Swapping residues in a nanobody against a Lachnospiraceae poly(A) polymerase

The target was a poly(A) polymerase from Lachnospiraceae, possibly a single domain of it: MKIDKVKDIDQLFEVVDGCDGGVTLVTTEGDRLNIKSKLTQYVALSYIFTAGSRIGEMELLADKPEDEAKLKAYIDSQSK

The starting nanobody, numbered sequentially along its chain, was: QVQLVESGGGLVQAGGSLRLSCAASGFISSKHEIWWYRQAPGKEREWVAAITSNGSLTWYADSVKGRFTISRDNAKNTVYLQMNSLKPEDTAVYYCNVRERLGPGVWYHYWGQGTQVTVSA

Folding the sequences together gives this model.
Amino acid sequence: MKIDKVKDIDQLFEVVDGCDGGVTLVTTEGDRLNIKSKLTQYVALSYIFTAGSRIGEMELLADKPEDEAKLKAYIDSQSK
Amino acid sequence: QVQLVESGGGLVQAGGSLRLSCAASGFISSKHEIWWYRQAPGKEREWVAAITSNGSLTWYADSVKGRFTISRDNAKNTVYLQMNSLKPEDTAVYYCNVRERLGPGVWYHYWGQGTQVTVSA
Repeated sequence: MKIDKVKDIDQLFEVVDGCDGGVTLVTTEGDRLNIKSKLTQYVALSYIFTAGSRIGEMELLADKPEDEAKLKAYIDSQSK
Repeated sequence: QVQLVESGGGLVQAGGSLRLSCAASGFISSKHEIWWYRQAPGKEREWVAAITSNGSLTWYADSVKGRFTISRDNAKNTVYLQMNSLKPEDTAVYYCNVRERLGPGVWYHYWGQGTQVTVSA
């Protein structure tokens, strides 16, 4: 799922923290970051800030379908 | 200390409706997400629906979207699953689930005993 509609990245990471399974951020360069740790979330935040207009190339992947559905519902609620 | 009790299951014909309840005790349900799972004979337990602690967000498995509705009444410490347009493939034991975070990446799951739903053709 894409993250370009997310306006509050800290809140997105809180939703990720609440997921039961693994969550991966794919960067604009194709790097895969497991963002279930705070250290890796700091790294991911740096990639997100430097992506600029390229944030639409980044992807968020959840291992469990229930976590994917939660993340999709959250991201869709951010659409304005 | 945490107890979850499912109720409202039964036998119903295809196209029918049932409303399941998940009553929680030993904690304030307004502080927890509630998840519904189901397990059919010979199959793995699968996720069905979930609701945030304050009810602001609900999400559903694709197989039940548009047919099932999850809701909560925090004054009663109870979560409901309204099941409409039931199909024989919805036949399963339905469980509610609460998760407690014990540490980074470590979860403890509380499960109820389950309630049987049987949908006849």

All structures and changes in binding described here were computed, not measured.

Introduced into the starting binder, our first template, L57M, R99D and R101G were a large setback for predicted binding. Binder L57, in CDR2, had rested against target A73 and Y74, while in CDR3, R99 lay against target D20 and R101 grazed target D17. The candidate could not be placed reliably on the target. Removing arginines and adding an acid beside those aspartates probably hurt, though no single swap could be blamed.

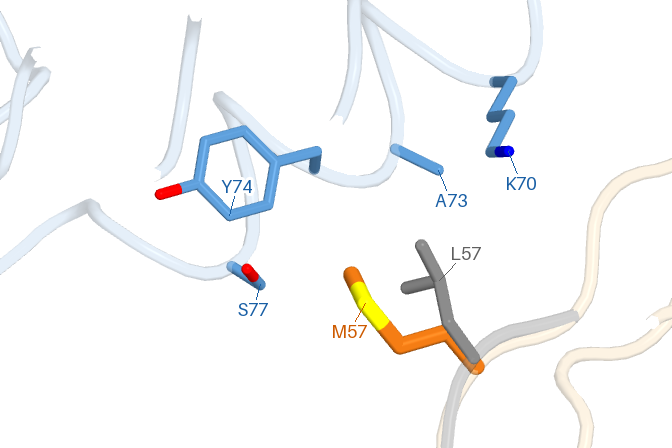
L57M is overlaid on the template's pose near target K70, A73 and Y74, with the old side chain gray, the new one orange and target residues blue. The close-ups each come from a single predicted structure, whose polar contacts are dashed; a bond that most other predictions lack is treated as absent in the text.

Following L57M, T58R and R99S, the binder was predicted to hold the target far less tightly. Binder T58 had only brushed target A73, whereas L57 and R99 had made fuller contacts. No dependable model of the complex emerged. Both candidates so far had altered L57 and R99 together, so their contributions could not be separated.

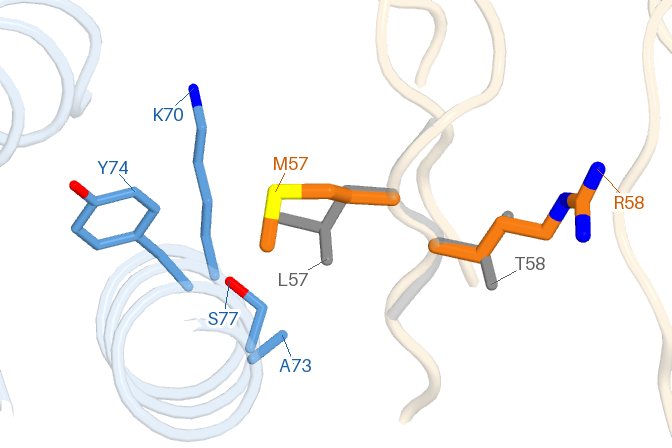
L57M and T58R are overlaid on the template's pose beside target K70, A73 and Y74.

As a variant of the template, Y108E was a stronger binder in the prediction. Neither residue at this CDR3 position kept any contact with the target, but its neighbours changed theirs. Binder R99 went from packing against target D20 to a salt bridge with it, while binder R101 gained a salt bridge, and G105 a backbone hydrogen bond, to target D17. Hydrogen bonds from binder Y37 to target E66 and from binder H109 to target D20 disappeared. The swap may have acted indirectly, by changing how the loop sat. This candidate became the template.

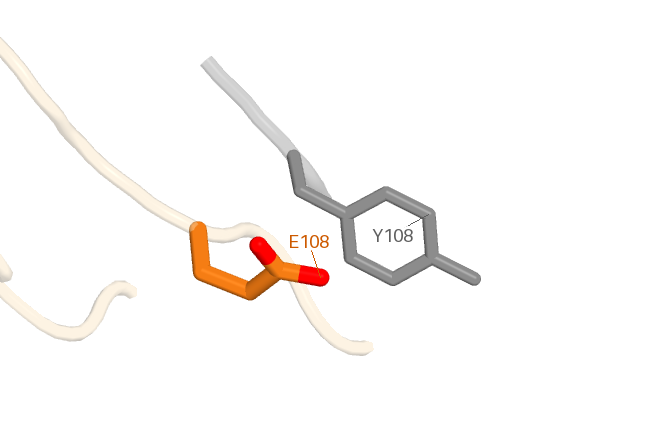
Y108E is shown with the old binder overlaid on the new pose and no target residue near enough to draw.

The candidate with W35R and G103N bound much worse in the calculation. Binder W35, in CDR1, had pressed against target E66, and G103, in CDR3, had skimmed target D17. Arginine near glutamate looks attractive on paper, but no convincing bound arrangement was found. One plausible reading is that position 35 needed an aromatic face against the glutamate's carbon chain more than an opposite charge.

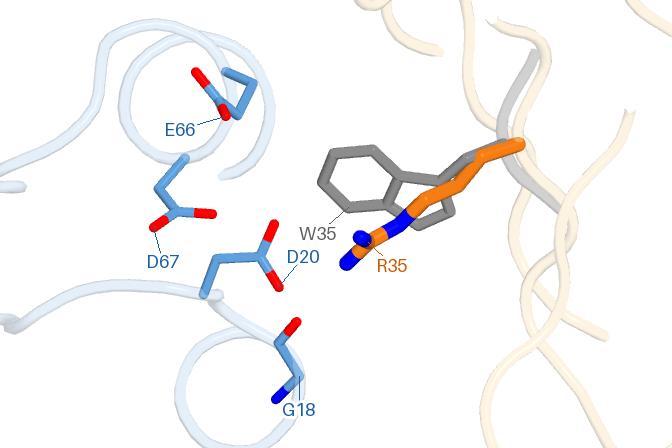
W35R is overlaid on the template's pose near target G18, D20, E66 and D67.

Introduced alone, R101Y was a major setback for predicted binding. Binder R101 had formed a salt bridge with target D17, which neutral tyrosine cannot make, and the candidate's placement became uncertain. In this template, the charge pair probably helped to hold CDR3 in position.

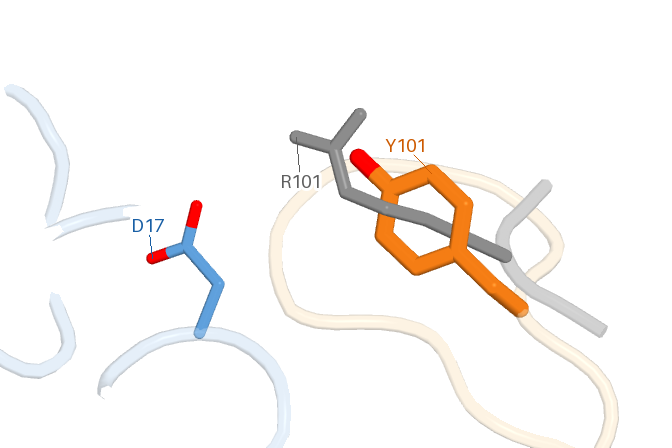
R101Y is shown beside target D17.

After S56D, R99Y and G105Y, the binder was expected to bind far less tightly. Binder S56, in CDR2, had hardly reached target Q11, but R99 had paired with target D20, and G105 had made a backbone hydrogen bond to target D17. The model settled on no trustworthy complex. Either the lost positive charge or a bulky ring in place of flexible glycine could have been responsible.

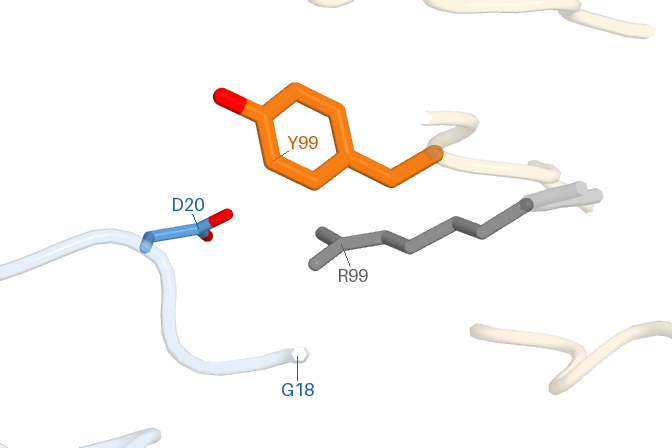
R99Y is overlaid on the template's pose near target G18 and D20.

The variant carrying P104K, G105Y and W107K was a weaker predicted binder than the template. Binder W107 had covered target D17 and G18 and hydrogen-bonded to the D17 backbone. Neither K107 nor Y105 kept a lasting contact, and K104 only grazed target D17 and K36. The binder shifted: its R101 moved from target D17 to G18 and D20, and its W59 lost a hydrogen bond to the backbone of target E66. Extra positive charge in CDR3 apparently could not replace well-placed contacts.

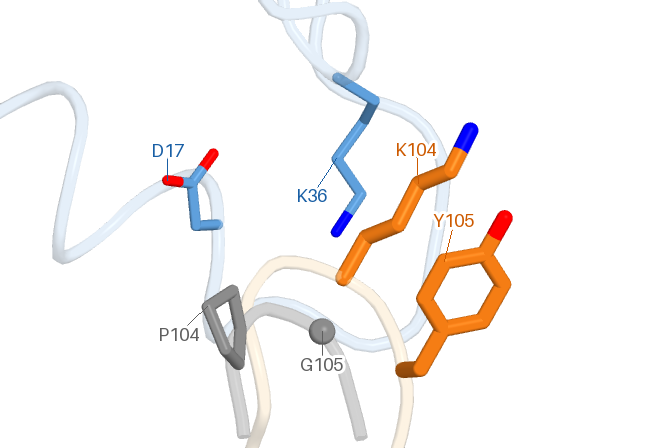
P104K and G105Y are shown near target D17 and K36, with the old binder overlaid on the new pose.

As for T58I with R99E, the candidate was computed to bind much worse. The swap at binder position 99 replaced the salt-bridge partner of target D20 with a like charge, and no reliable pose remained. Repulsion there seemed a likelier cause than altering binder T58's faint contact with target A73.

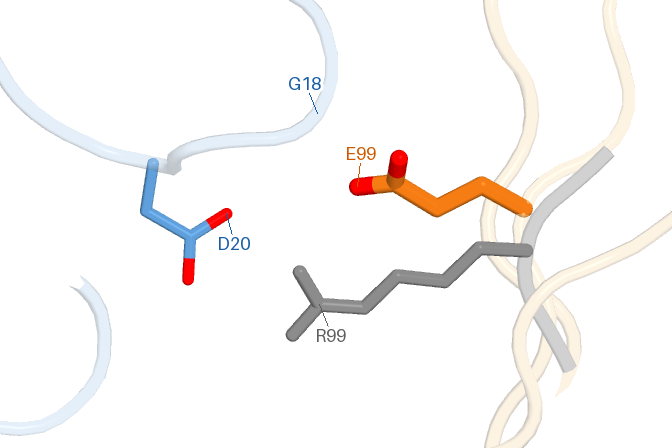
R99E is overlaid on the template's pose beside target G18 and D20.

Introduced together, W35F, T58I and W107N were an improvement for predicted binding. Binder F35 still lay against target E66, and I58, like the threonine, only brushed target A73. Binder N107 exchanged tryptophan's contacts for hydrogen bonds to target D20 and the G18 backbone, a job well suited to a small amide. In the binder's framework, Y37 now packed against and hydrogen-bonded to target E66, and W47 reached target P65, although G105 lost a backbone hydrogen bond to target D17. The smaller ring at 35 may have let the framework settle closer, but the credit belonged to the set. All three swaps entered the template.

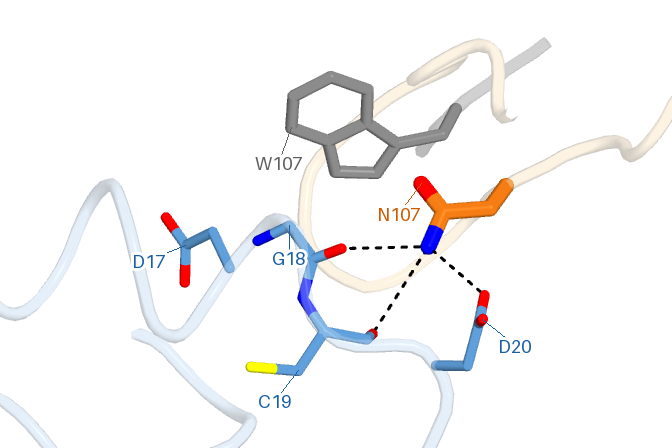
W107N is shown with target D17, G18, C19 and D20.

Following G103A and N107W, the modelled binder held the target far less tightly. The restored tryptophan lay on target G18 and D20 without asparagine's hydrogen bonds, and binder A103 lost glycine's light touch on target D17. The binder moved, separating its L57 from target K70 and breaking a salt bridge between its R99 and target D67. Tryptophan had served in earlier templates, so any penalty from it probably depended on its surroundings.

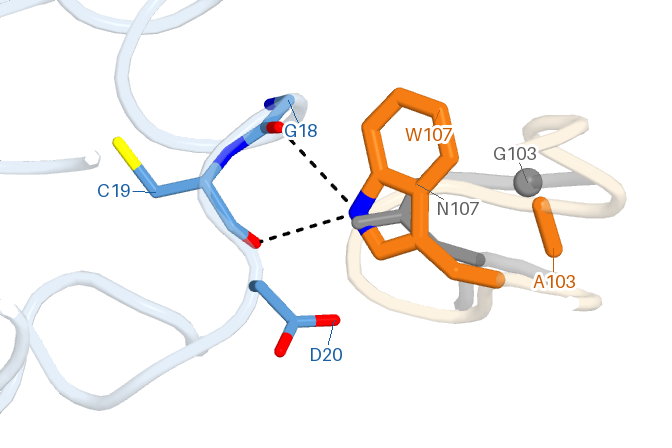
N107W and G103A are shown with target G18, C19 and D20.

As a variant of the template, S56G with N107W was a much weaker predicted binder. Binder S56 had no stable target contact to lose, whereas N107 had been bonded to target G18 and D20. The new complex could not be modelled with confidence. A repeated loss with N107W pointed toward asparagine's value here, although neither candidate isolated that swap.

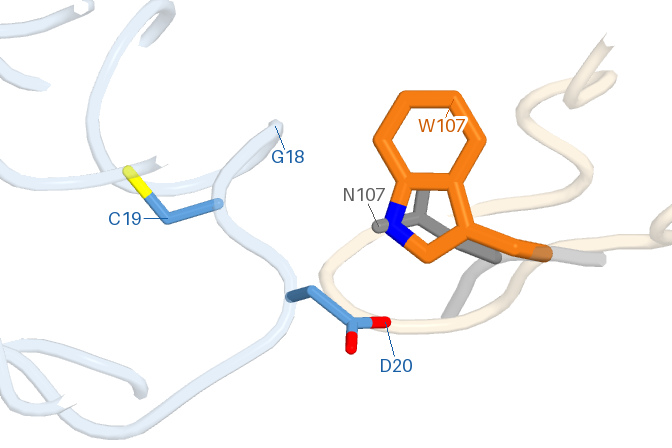
N107W is shown beside target G18, C19 and D20.

With F35G alone, computed binding was far worse. Glycine left no side chain to meet target E66, and packing also vanished between binder Y37 and target E66, binder W47 and target P65, and binder L57 and target K70. The ring therefore seemed to support the fit of a whole patch.

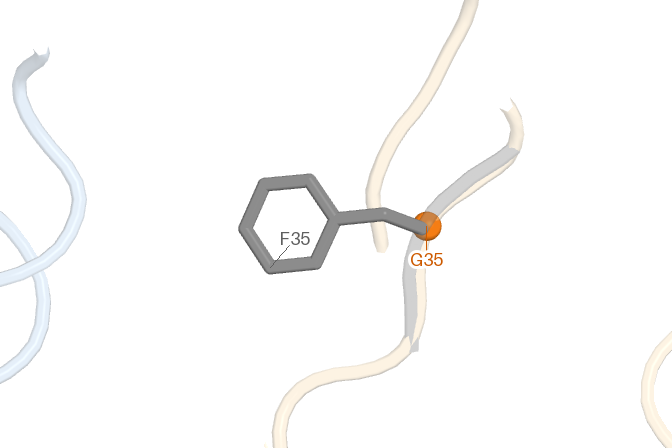
F35G is shown with the old binder overlaid on the new pose and no target residue within drawing range.

Introduced into the template, E33L was a severe setback for predicted binding. Binder E33, in CDR1, had formed a salt bridge with target K70. Leucine offers similar bulk without the charge, and the candidate found no well-defined position, suggesting that this pair helped to anchor the binder.

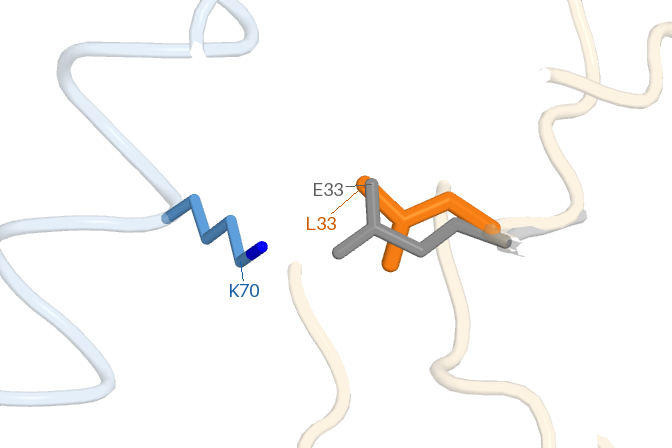
E33L is overlaid on the template's pose next to target K70.

Following R99I, the binder was expected to bind much less tightly. Binder R99 had bridged to target D20 and D67, despite lying near the target's positive K70. Isoleucine can pair with neither acid, and it yielded no credible complex. This lone swap supported what the combined swaps had suggested about arginine's importance here.

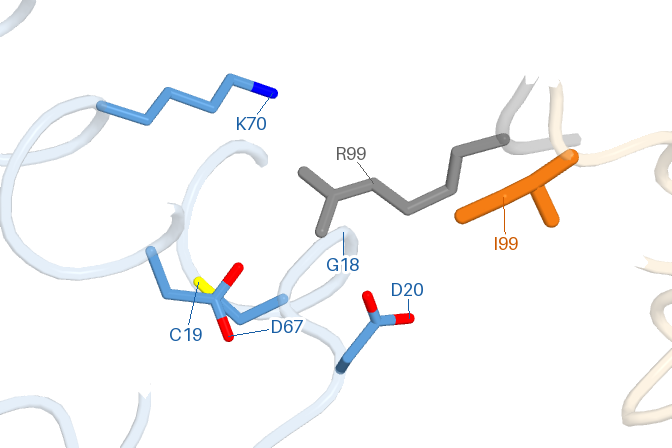
R99I is overlaid on the template's pose among target G18, D20, D67 and K70.

The variant with E33D and G105F was a far weaker binder by prediction. In the template, binder E33 paired with target K70, and G105 was modelled with a backbone-to-backbone hydrogen bond to target D17. Aspartate may have been too short to reach the lysine, or phenylalanine may have distorted the loop. Without a dependable structure, the cause stayed open.

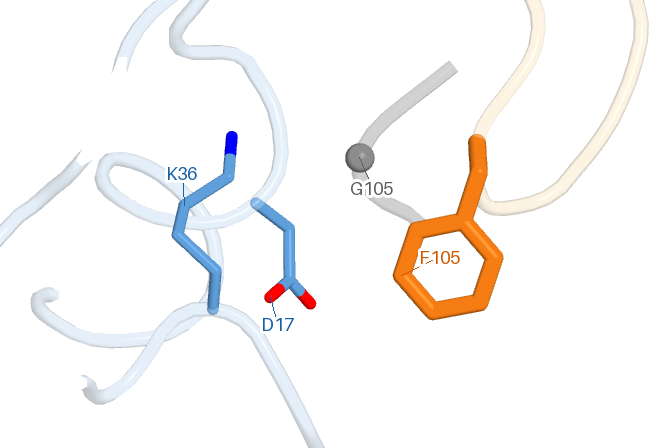
G105F is overlaid on the template's pose near target D17 and K36.

As for R101Y with E108Q, this candidate was predicted to bind better. By now, binder R101 was making a salt bridge and a backbone hydrogen bond to target E14, and Y101 instead laid its ring against target D17 and G18. Binder position 108 had no steady contact before or after. R101Y had been very costly when the arginine paired with target D17, so the intervening swaps, the accompanying E108Q or both probably changed what the position could accept. Both swaps were carried into the template.

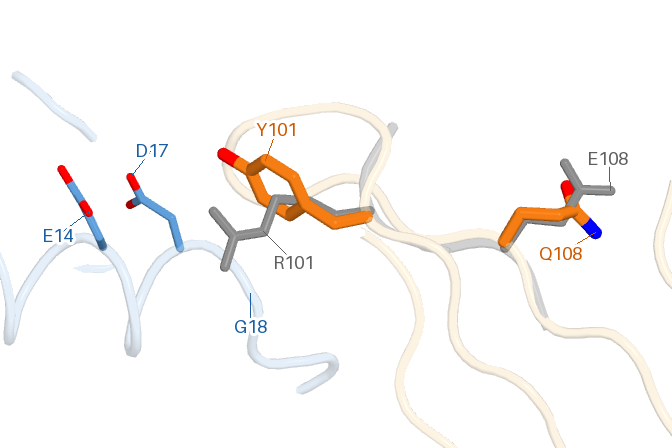
R101Y and E108Q are shown with target E14, D17 and G18.

Introduced into that template, P104V and H109F were a large setback for predicted binding. In CDR3, P104 had rested on target D17, and H109 had both packed against and hydrogen-bonded to target D20. The candidate could not be positioned with any certainty. Phenylalanine lacks histidine's hydrogen-bonding nitrogens and valine lacks proline's backbone restraint, so either swap could have mattered.

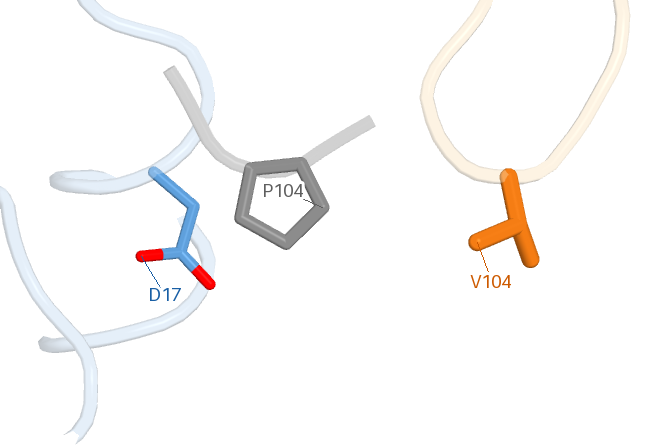
P104V is overlaid on the template's pose beside target D17.

The best design carried W35F, T58I, R101Y, W107N and Y108Q relative to the start. It had a confidently modelled interface and was predicted to bind far better than the starting nanobody.

Its sequence was: QVQLVESGGGLVQAGGSLRLSCAASGFISSKHEIFWYRQAPGKEREWVAAITSNGSLIWYADSVKGRFTISRDNAKNTVYLQMNSLKPEDTAVYYCNVREYLGPGVNQHYWGQGTQVTVSA

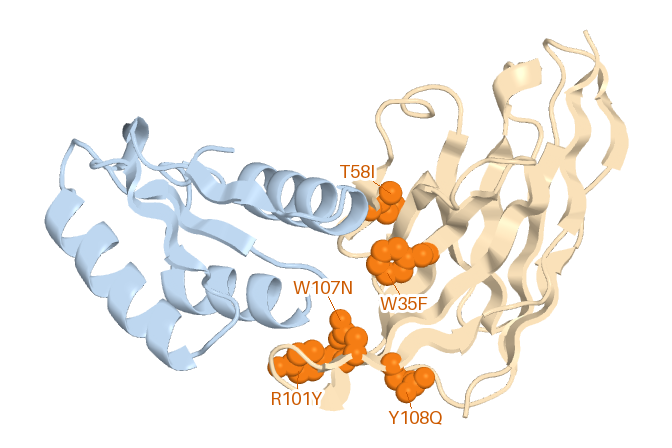
The whole final complex is shown with the target pale blue, the binder pale orange and side chains that differ from the start as orange spheres.

Against the target's helical stretch from P65 to Y74, the predictions favored an aromatic and hydrophobic surface with a well-placed acid. Binder F35 and Y37 met target E66, while binder E33 paired with target K70. Binder W47, L57 and W59 completed that surface, though none was tested alone. Removing the ring at 35 or the charge at 33 was strongly disfavored.

Against target D17 to D20, the predictions favored arginine at binder position 99, reaching target D20 and D67, with hydrogen-bonding side chains at 107 and 109, here asparagine and histidine. Binder P104 and G105 fitted against target D17, and tyrosine at 101 was favored only in the later setting, alongside Q108. The changes to avoid were replacing binder R99 and, on the less direct evidence of combined swaps, putting a large ring at 105, restoring tryptophan at 107 or trading fitted CDR3 contacts for extra lysines.